Interviewer: What kind of surface does this nanobody cover on its target, immunity protein 53 of a polymorphic toxin system?

Designer: Mostly loops, with some helix alongside. The patch is rich in acidic side chains, with aromatic and aliphatic ones between them. All structures and outcomes here are computed predictions, and none is an experimental measurement.

Interviewer: Both chains are numbered sequentially, with no antibody scheme.

The target is: MWTPISLTELKEWISRGESKLDDEPLNFWNLIKIAPQKWKEKEYGDEGGGFWVVAVFGNTVVFYNDIEDGFNTSPYTAYGQISEYASEQAELDWIVERLYNSLKRNAQL

The starting nanobody is: QVQLQESGGGLVQPGGSLRLSCAASGTIFSLSRMGWYRQAPGKERELVASIGIRGYTKYAESVEGRFTISRDNVKNTLYLQMNSLKPEDTAMYYCRDERTKSWGQGTQVTVSS

The predicted pose of the binder on its target:
């Protein structure tokens, strides 16, 4: 069983990622971020009381994966339920930049 | 630049033990989830074990109960204790820093009678 990250430590990781973002992806992050909420995740997350969701963007959430010690993304179809698990330790700026760049790429099509 | 240096490999008989080490520099070791991977000739590199920044461990099914991953954040060193070694464990073993996505050069483990 894994030990959940404290909200204080989570906020430190969020600040670390925010400090690395240039203005445009940072503005995007500020539009999608939420106060952290615990969401369920069937395969691994529920074992530790769920994962912290920190942003919602369309059908995608950004969550902190306590097992991988980093941020991941997942689709969702039901509020409060993370649909996919990812095995990646990604810092928040990497996640935000990937989402932002995907948005820009789709708008150009 | 992140540097990861593995050591402790060698030739051992079935049933034997080895302890691998990975010395890390050029990074904040305590912030990284660390992993041991292995690659046998002609096979894909596979995860053997990983250990998180708060000590949570994961093992491949094939090594669970026989291998133990550990870390020393003072010495910036990752370890893999390998017991009850089998010929199927023969591979090049690599250290990975999952946060920085950095790899070591590998250390050879050969289990042969």

How does it sit?

Designer: In the binder's CDR1, Leu31 rests on the target's Trp13 and Arg33 pairs with Glu68. From CDR2, Ile53, Arg54, Tyr56 and Lys58 cover the target's N-terminal stretch and the region around Asp69. From CDR3, Arg99 and Lys101 meet the target's Glu91 and Glu88. This design is the first incumbent, the best so far, against which a candidate is compared.

Interviewer: What happens with the binder mutations S32G and R54N together?

Designer: That candidate comes out far behind in the prediction. Ser32 only grazes the target's Gln89, but Arg54 forms salt bridges with Glu9 and Asp69, lies against Ile5 and hydrogen-bonds to the backbone of Asp66. The candidate has no reliable placement. Losing the arginine is the likelier cause, though the pair doesn't isolate it.

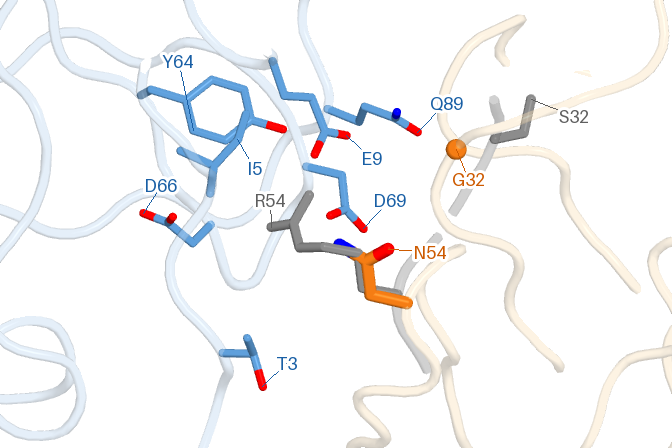
S32G and R54N, overlaid on the earlier pose near the target's Glu9, Asp69 and Gln89, with old side chains gray, new ones orange and target residues blue. The close-ups each come from a single predicted structure, whose polar contacts are dashed; the description keeps to bonds found in a majority of the models.

Interviewer: And K101V, in CDR3?

Designer: It comes out behind in the prediction. Lys101 forms a salt bridge with the target's Glu88, whereas the short, uncharged valine finds no lasting partner. Binder Arg99 also stops resting against Glu91, while Arg54 settles against Asp66. The lost charge pair probably explains the drop.

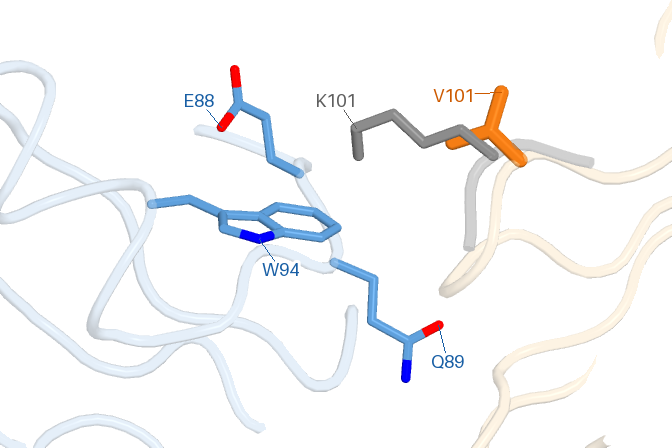
K101V beside the target's Glu88, Gln89 and Trp94.

Interviewer: What about R54W?

Designer: The prediction puts it far behind, with no dependable pose. Tryptophan could in principle cover the target's Ile5, but it has no positive charge for Glu9 and Asp69. Bulk apparently can't replace that pairing.

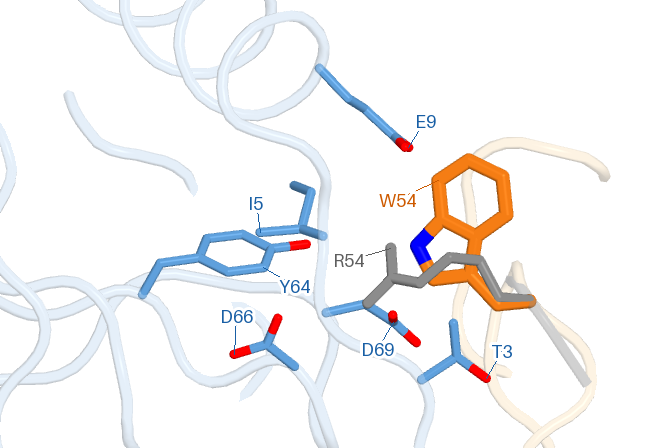
R54W superimposed on the earlier pose, near the target's Ile5, Glu9 and Asp69.

Interviewer: How does R54K do?

Designer: It also comes out far behind in the prediction, and its placement is uncertain. Lysine keeps the charge, so charge alone isn't enough. Arginine reaches further, and its flat guanidinium group donates hydrogen bonds in several directions, which may be how it serves the target's acids and backbone at once.

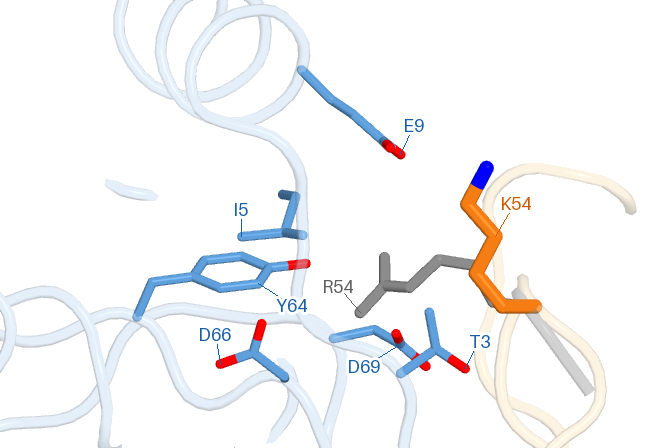
R54K overlaid on the earlier pose, with the target's Glu9, Asp66 and Asp69.

Interviewer: Next, Y56D with K58R?

Designer: The pair comes out behind in the prediction. Tyr56 lies against the target's Met1, Trp2 and Ile67. Aspartate gives that up and brings a negative charge near Asp69, and binder Arg54 loses its contact with Ile5. Arg58 keeps the lysine's salt bridge to Glu68, so I suspect the aspartate, without being able to separate the two.

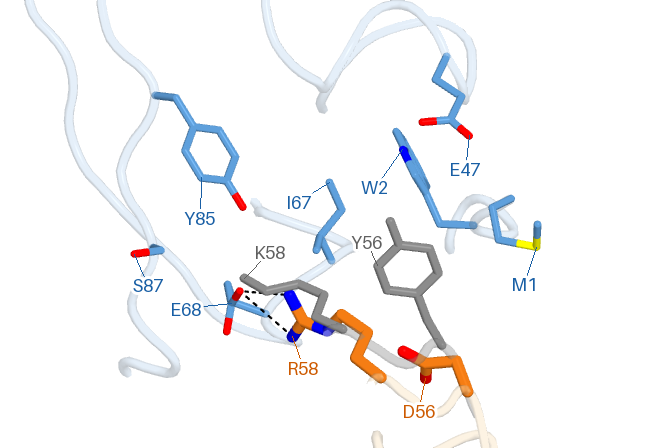
Y56D and K58R near the target's Trp2, Ile67 and Glu68.

Interviewer: And Y56R on its own?

Designer: It comes out about level in the prediction, so the incumbent stays. Arginine still lies along the target's Trp2 and Ile67, and trades the Met1 contact for a salt bridge with Glu47. Binder Arg54 adds a hydrogen bond to the backbone of Thr3. The gains and losses seem to cancel.

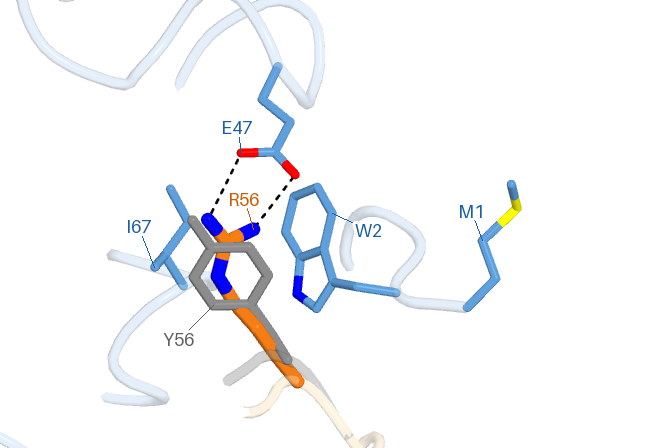
R56 from the Y56R mutation among the target's Met1, Trp2, Glu47 and Ile67.

Interviewer: What does G55L do?

Designer: This candidate comes out ahead in the prediction and becomes the incumbent. Gly55 has no consistent contact, and leucine only brushes the target's Trp2. Its neighbours change more: Tyr56 now rests against Glu47 and hydrogen-bonds to it, and Lys58 lies against the target's Tyr44. Replacing a flexible glycine may settle CDR2 into a better position.

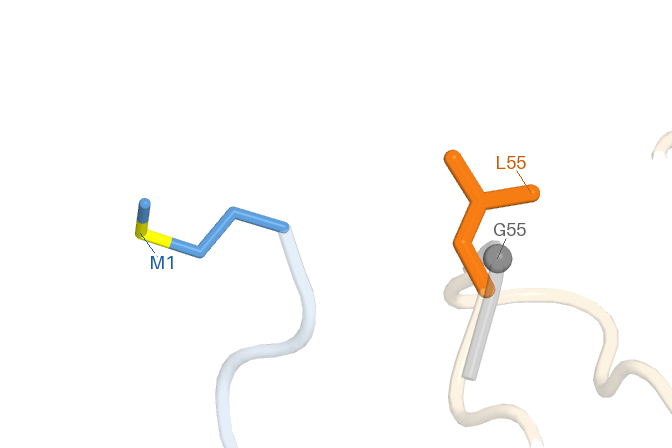
G55L near the target's Met1.

Interviewer: With Leu55 carried forward, how does R54D fare?

Designer: Far behind in the prediction, and without a trustworthy pose. A short acid replaces the arginine that pairs with the target's Glu9 and Asp69, so attraction presumably turns into repulsion.

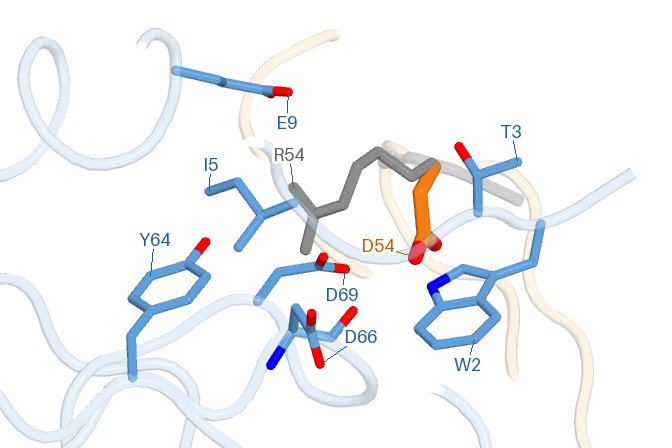
R54D placed on the earlier pose, near the target's Ile5, Glu9 and Asp69.

Interviewer: What about I53R together with R54Y?

Designer: They come out far behind in the prediction. Ile53 sits against the target's Trp13 and Asp69, with a backbone hydrogen bond to the latter. Once both it and Arg54 are replaced, no convincing pose remains. An arginine next door doesn't rescue this candidate, but since other changes at 54 fare as poorly alone, we learn little about 53.

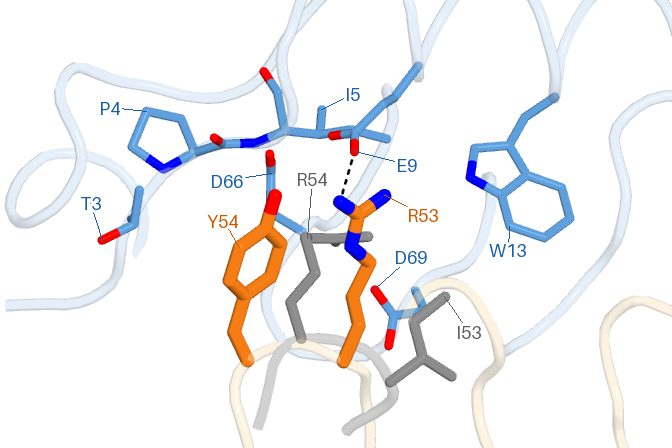
I53R and R54Y near the target's Glu9, Trp13 and Asp69.

Interviewer: Back in CDR3, R99S?

Designer: In the prediction it comes out far behind. Arg99 sits near the like charge of the target's Arg16, but it bridges to Glu91, lies against Gln89 and bonds to that residue through its backbone. Serine holds none of this. Binder Leu31 loses its own backbone bond to Gln89, and Arg33 leaves Glu68 for Asp69 and Gln89. A large side chain at 99 seems to help keep CDR1 in place too.

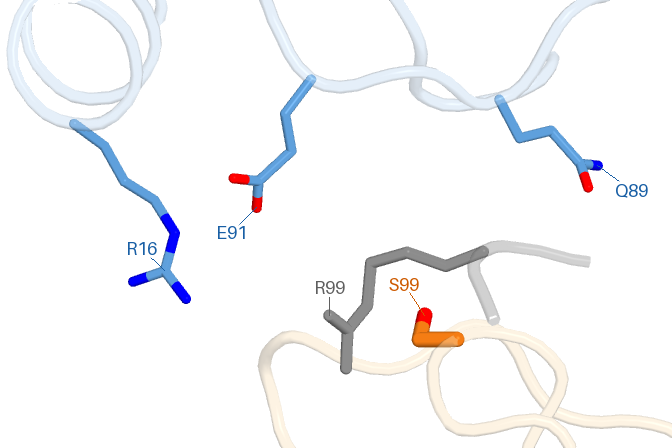
R99S beside the target's Arg16, Gln89 and Glu91.

Interviewer: And R54H?

Designer: It comes out far behind in the prediction, with no settled placement. Histidine is shorter than arginine and mostly neutral, so it probably can't span the target's Glu9, Asp69 and Asp66 backbone.

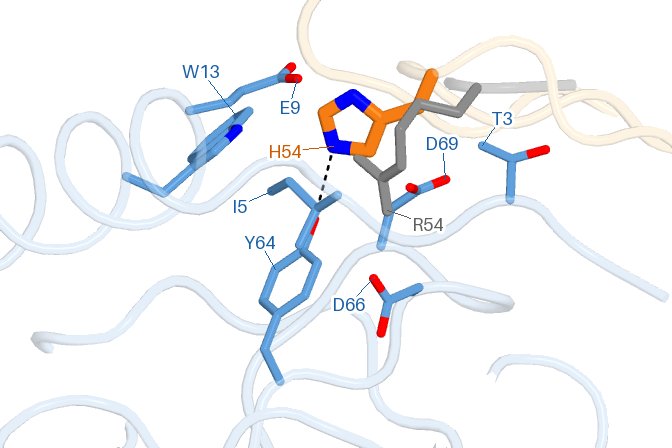
R54H near the target's Glu9, Asp66 and Asp69.

Interviewer: How about R33W with K101R?

Designer: The prediction leaves that candidate far behind, and gives it no reliable pose. Arg33 lies against the target's Glu68, forms a salt bridge with it and bonds through its backbone to Gln89. Tryptophan can't supply the charge, whereas arginine at 101 could in principle still pair with Glu88. That points to position 33, though neither mutation appears alone.

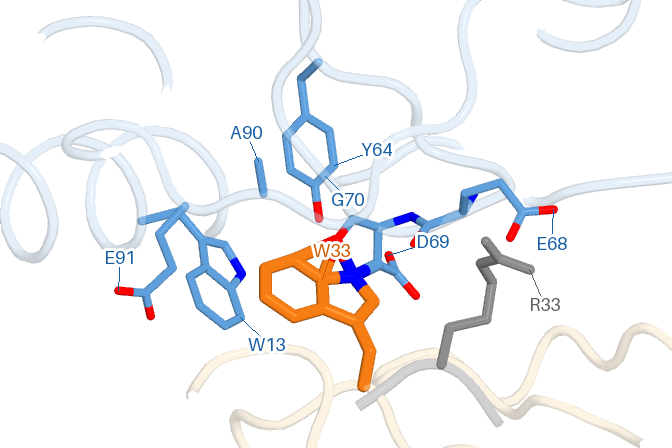
R33W near the target's Trp13, Glu68 and Asp69.

Interviewer: What happens with K58I?

Designer: It comes out behind in the prediction. In the incumbent, Lys58 rests on the target's Tyr44, pairs with Glu68 and hydrogen-bonds to Tyr85. Isoleucine merely skims Ile67 and Glu68. The spot appears to suit a long chain with a charged tip.

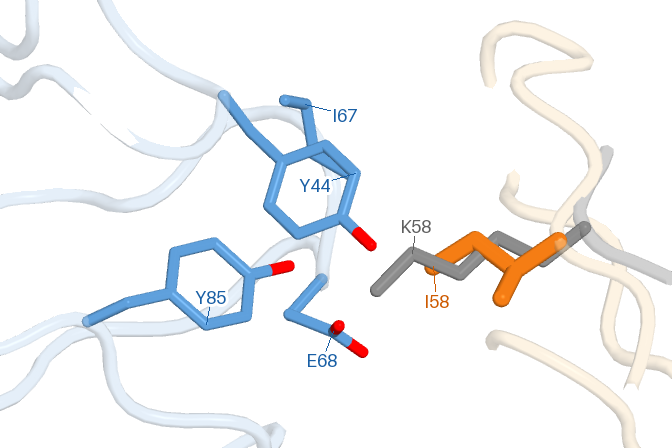
K58I among the target's Tyr44, Ile67, Glu68 and Tyr85.

Interviewer: And R33V with R99T?

Designer: Together they come out far behind in the prediction, with no credible placement. Short, branched residues replace the arginines that pair with the target's Glu68 and Glu91. Serine alone at 99 is already costly, so I can't say how much the valine adds.

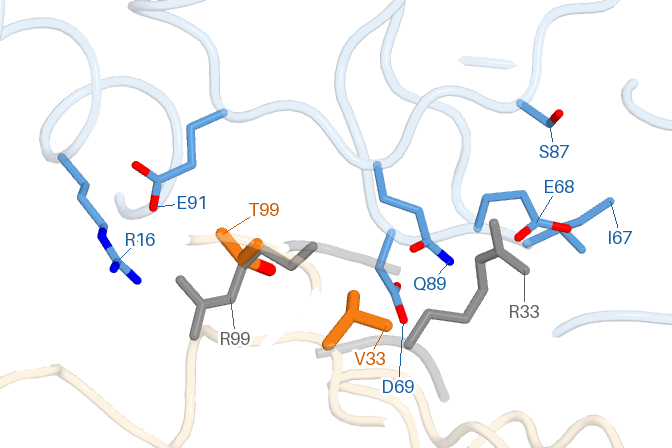
R33V and R99T near the target's Glu68, Gln89 and Glu91.

Interviewer: What does T57I do?

Designer: It comes out ahead in the prediction and joins Leu55 in the incumbent. Neither threonine nor isoleucine makes a lasting contact with the target, so the contacts don't explain the gain.

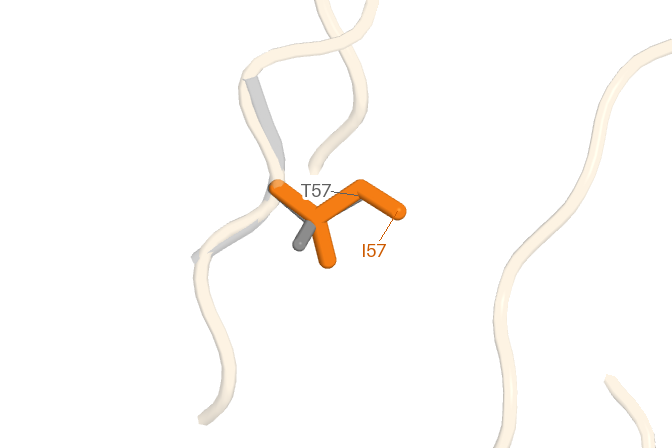
T57I, with no target residue near enough to be drawn.

Interviewer: On that incumbent, Y56L?

Designer: That one comes out far behind in the prediction. Leucine keeps contact with the target's Trp2 and Ile67 but loses the tyrosine's contact and hydrogen bond with Glu47. Binder Arg99 gains contact with Trp13, which evidently doesn't compensate. Since arginine at 56 reaches Glu47 and holds level against the starting design, I infer that this position suits a long side chain with a hydrogen-bond donor at its end.

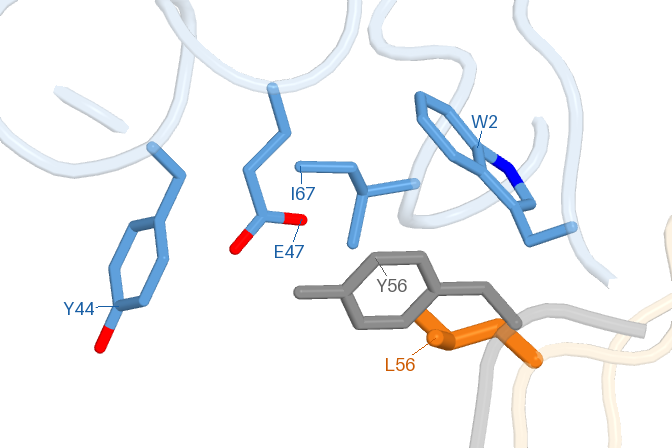
Y56L near the target's Trp2, Glu47 and Ile67.

Interviewer: What about E98A with R99Y?

Designer: The pair comes out ahead in the prediction and becomes the incumbent. Position 98 only grazes the target's Gln89, before and after. Tyr99 keeps the contact and backbone bond with Gln89, swaps the Glu91 salt bridge for a hydrogen bond, and lies against Glu91 and Trp94. It also ends the like-charge encounter with Arg16.

Elsewhere, binder Arg33 trades a hydrogen bond to the backbone of Ile67 for bonds to the backbones of Glu68 and Ser87, and Lys101 settles against Glu88. The tyrosine's fit is a plausible cause, but removing Glu98 near an acidic surface could help too, and the credit can't be divided.

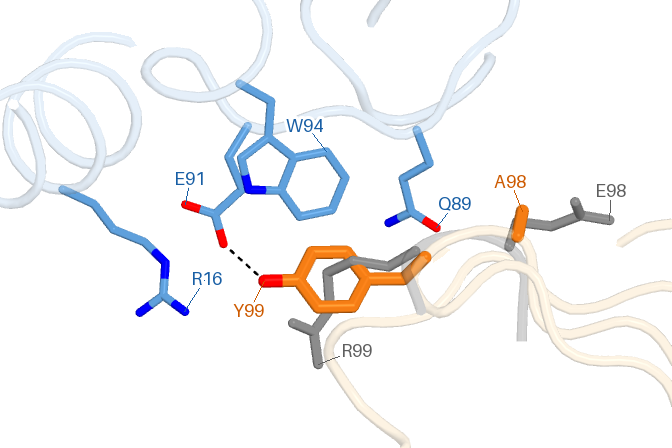
E98A and R99Y near the target's Arg16, Gln89, Glu91 and Trp94.

Interviewer: Which design is best overall?

Designer: The one carrying G55L, T57I, E98A and R99Y. It comes out far ahead of the start in the prediction, with a confidently modelled interface, though whether it really binds is unknown.

Its sequence is: QVQLQESGGGLVQPGGSLRLSCAASGTIFSLSRMGWYRQAPGKERELVASIGIRLYIKYAESVEGRFTISRDNVKNTLYLQMNSLKPEDTAMYYCRDAYTKSWGQGTQVTVSS

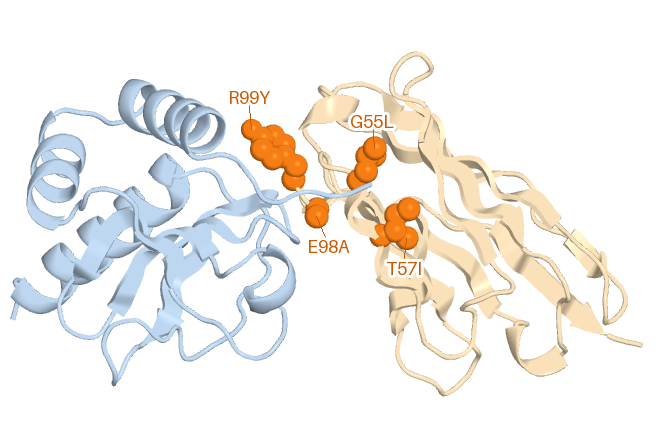
The whole final complex, with the target pale blue, the binder pale orange and the side chains that differ from the start as orange spheres.

Interviewer: So what does this target want from a binder?

Designer: The predictions favor long, positive side chains facing its acids. Binder Arg54 is the clearest case, since no replacement tried is tolerated, even lysine. In the best design it pairs with the target's Glu9, lies against Ile5 and bonds to the backbones of Thr3 and Pro4. Lys58 and, on less direct evidence, Arg33 serve Glu68, while Lys101 serves Glu88.

They also favor large side chains with polar tips at 56 and 99, where tyrosines cover the target's Trp2 and Trp94 and hydrogen-bond to Glu47 and Glu91. Binder Leu31 and Ile53 cover Trp13, though neither is tested alone. Leu55 and Ile57 help with little or no direct contact.

What the predictions argue against is replacing Arg54, swapping the lysines at 58 or 101 for branched hydrophobic residues, putting a short or purely hydrophobic side chain at 56 or a small one at 99, and probably bringing new acids up to this already acidic surface.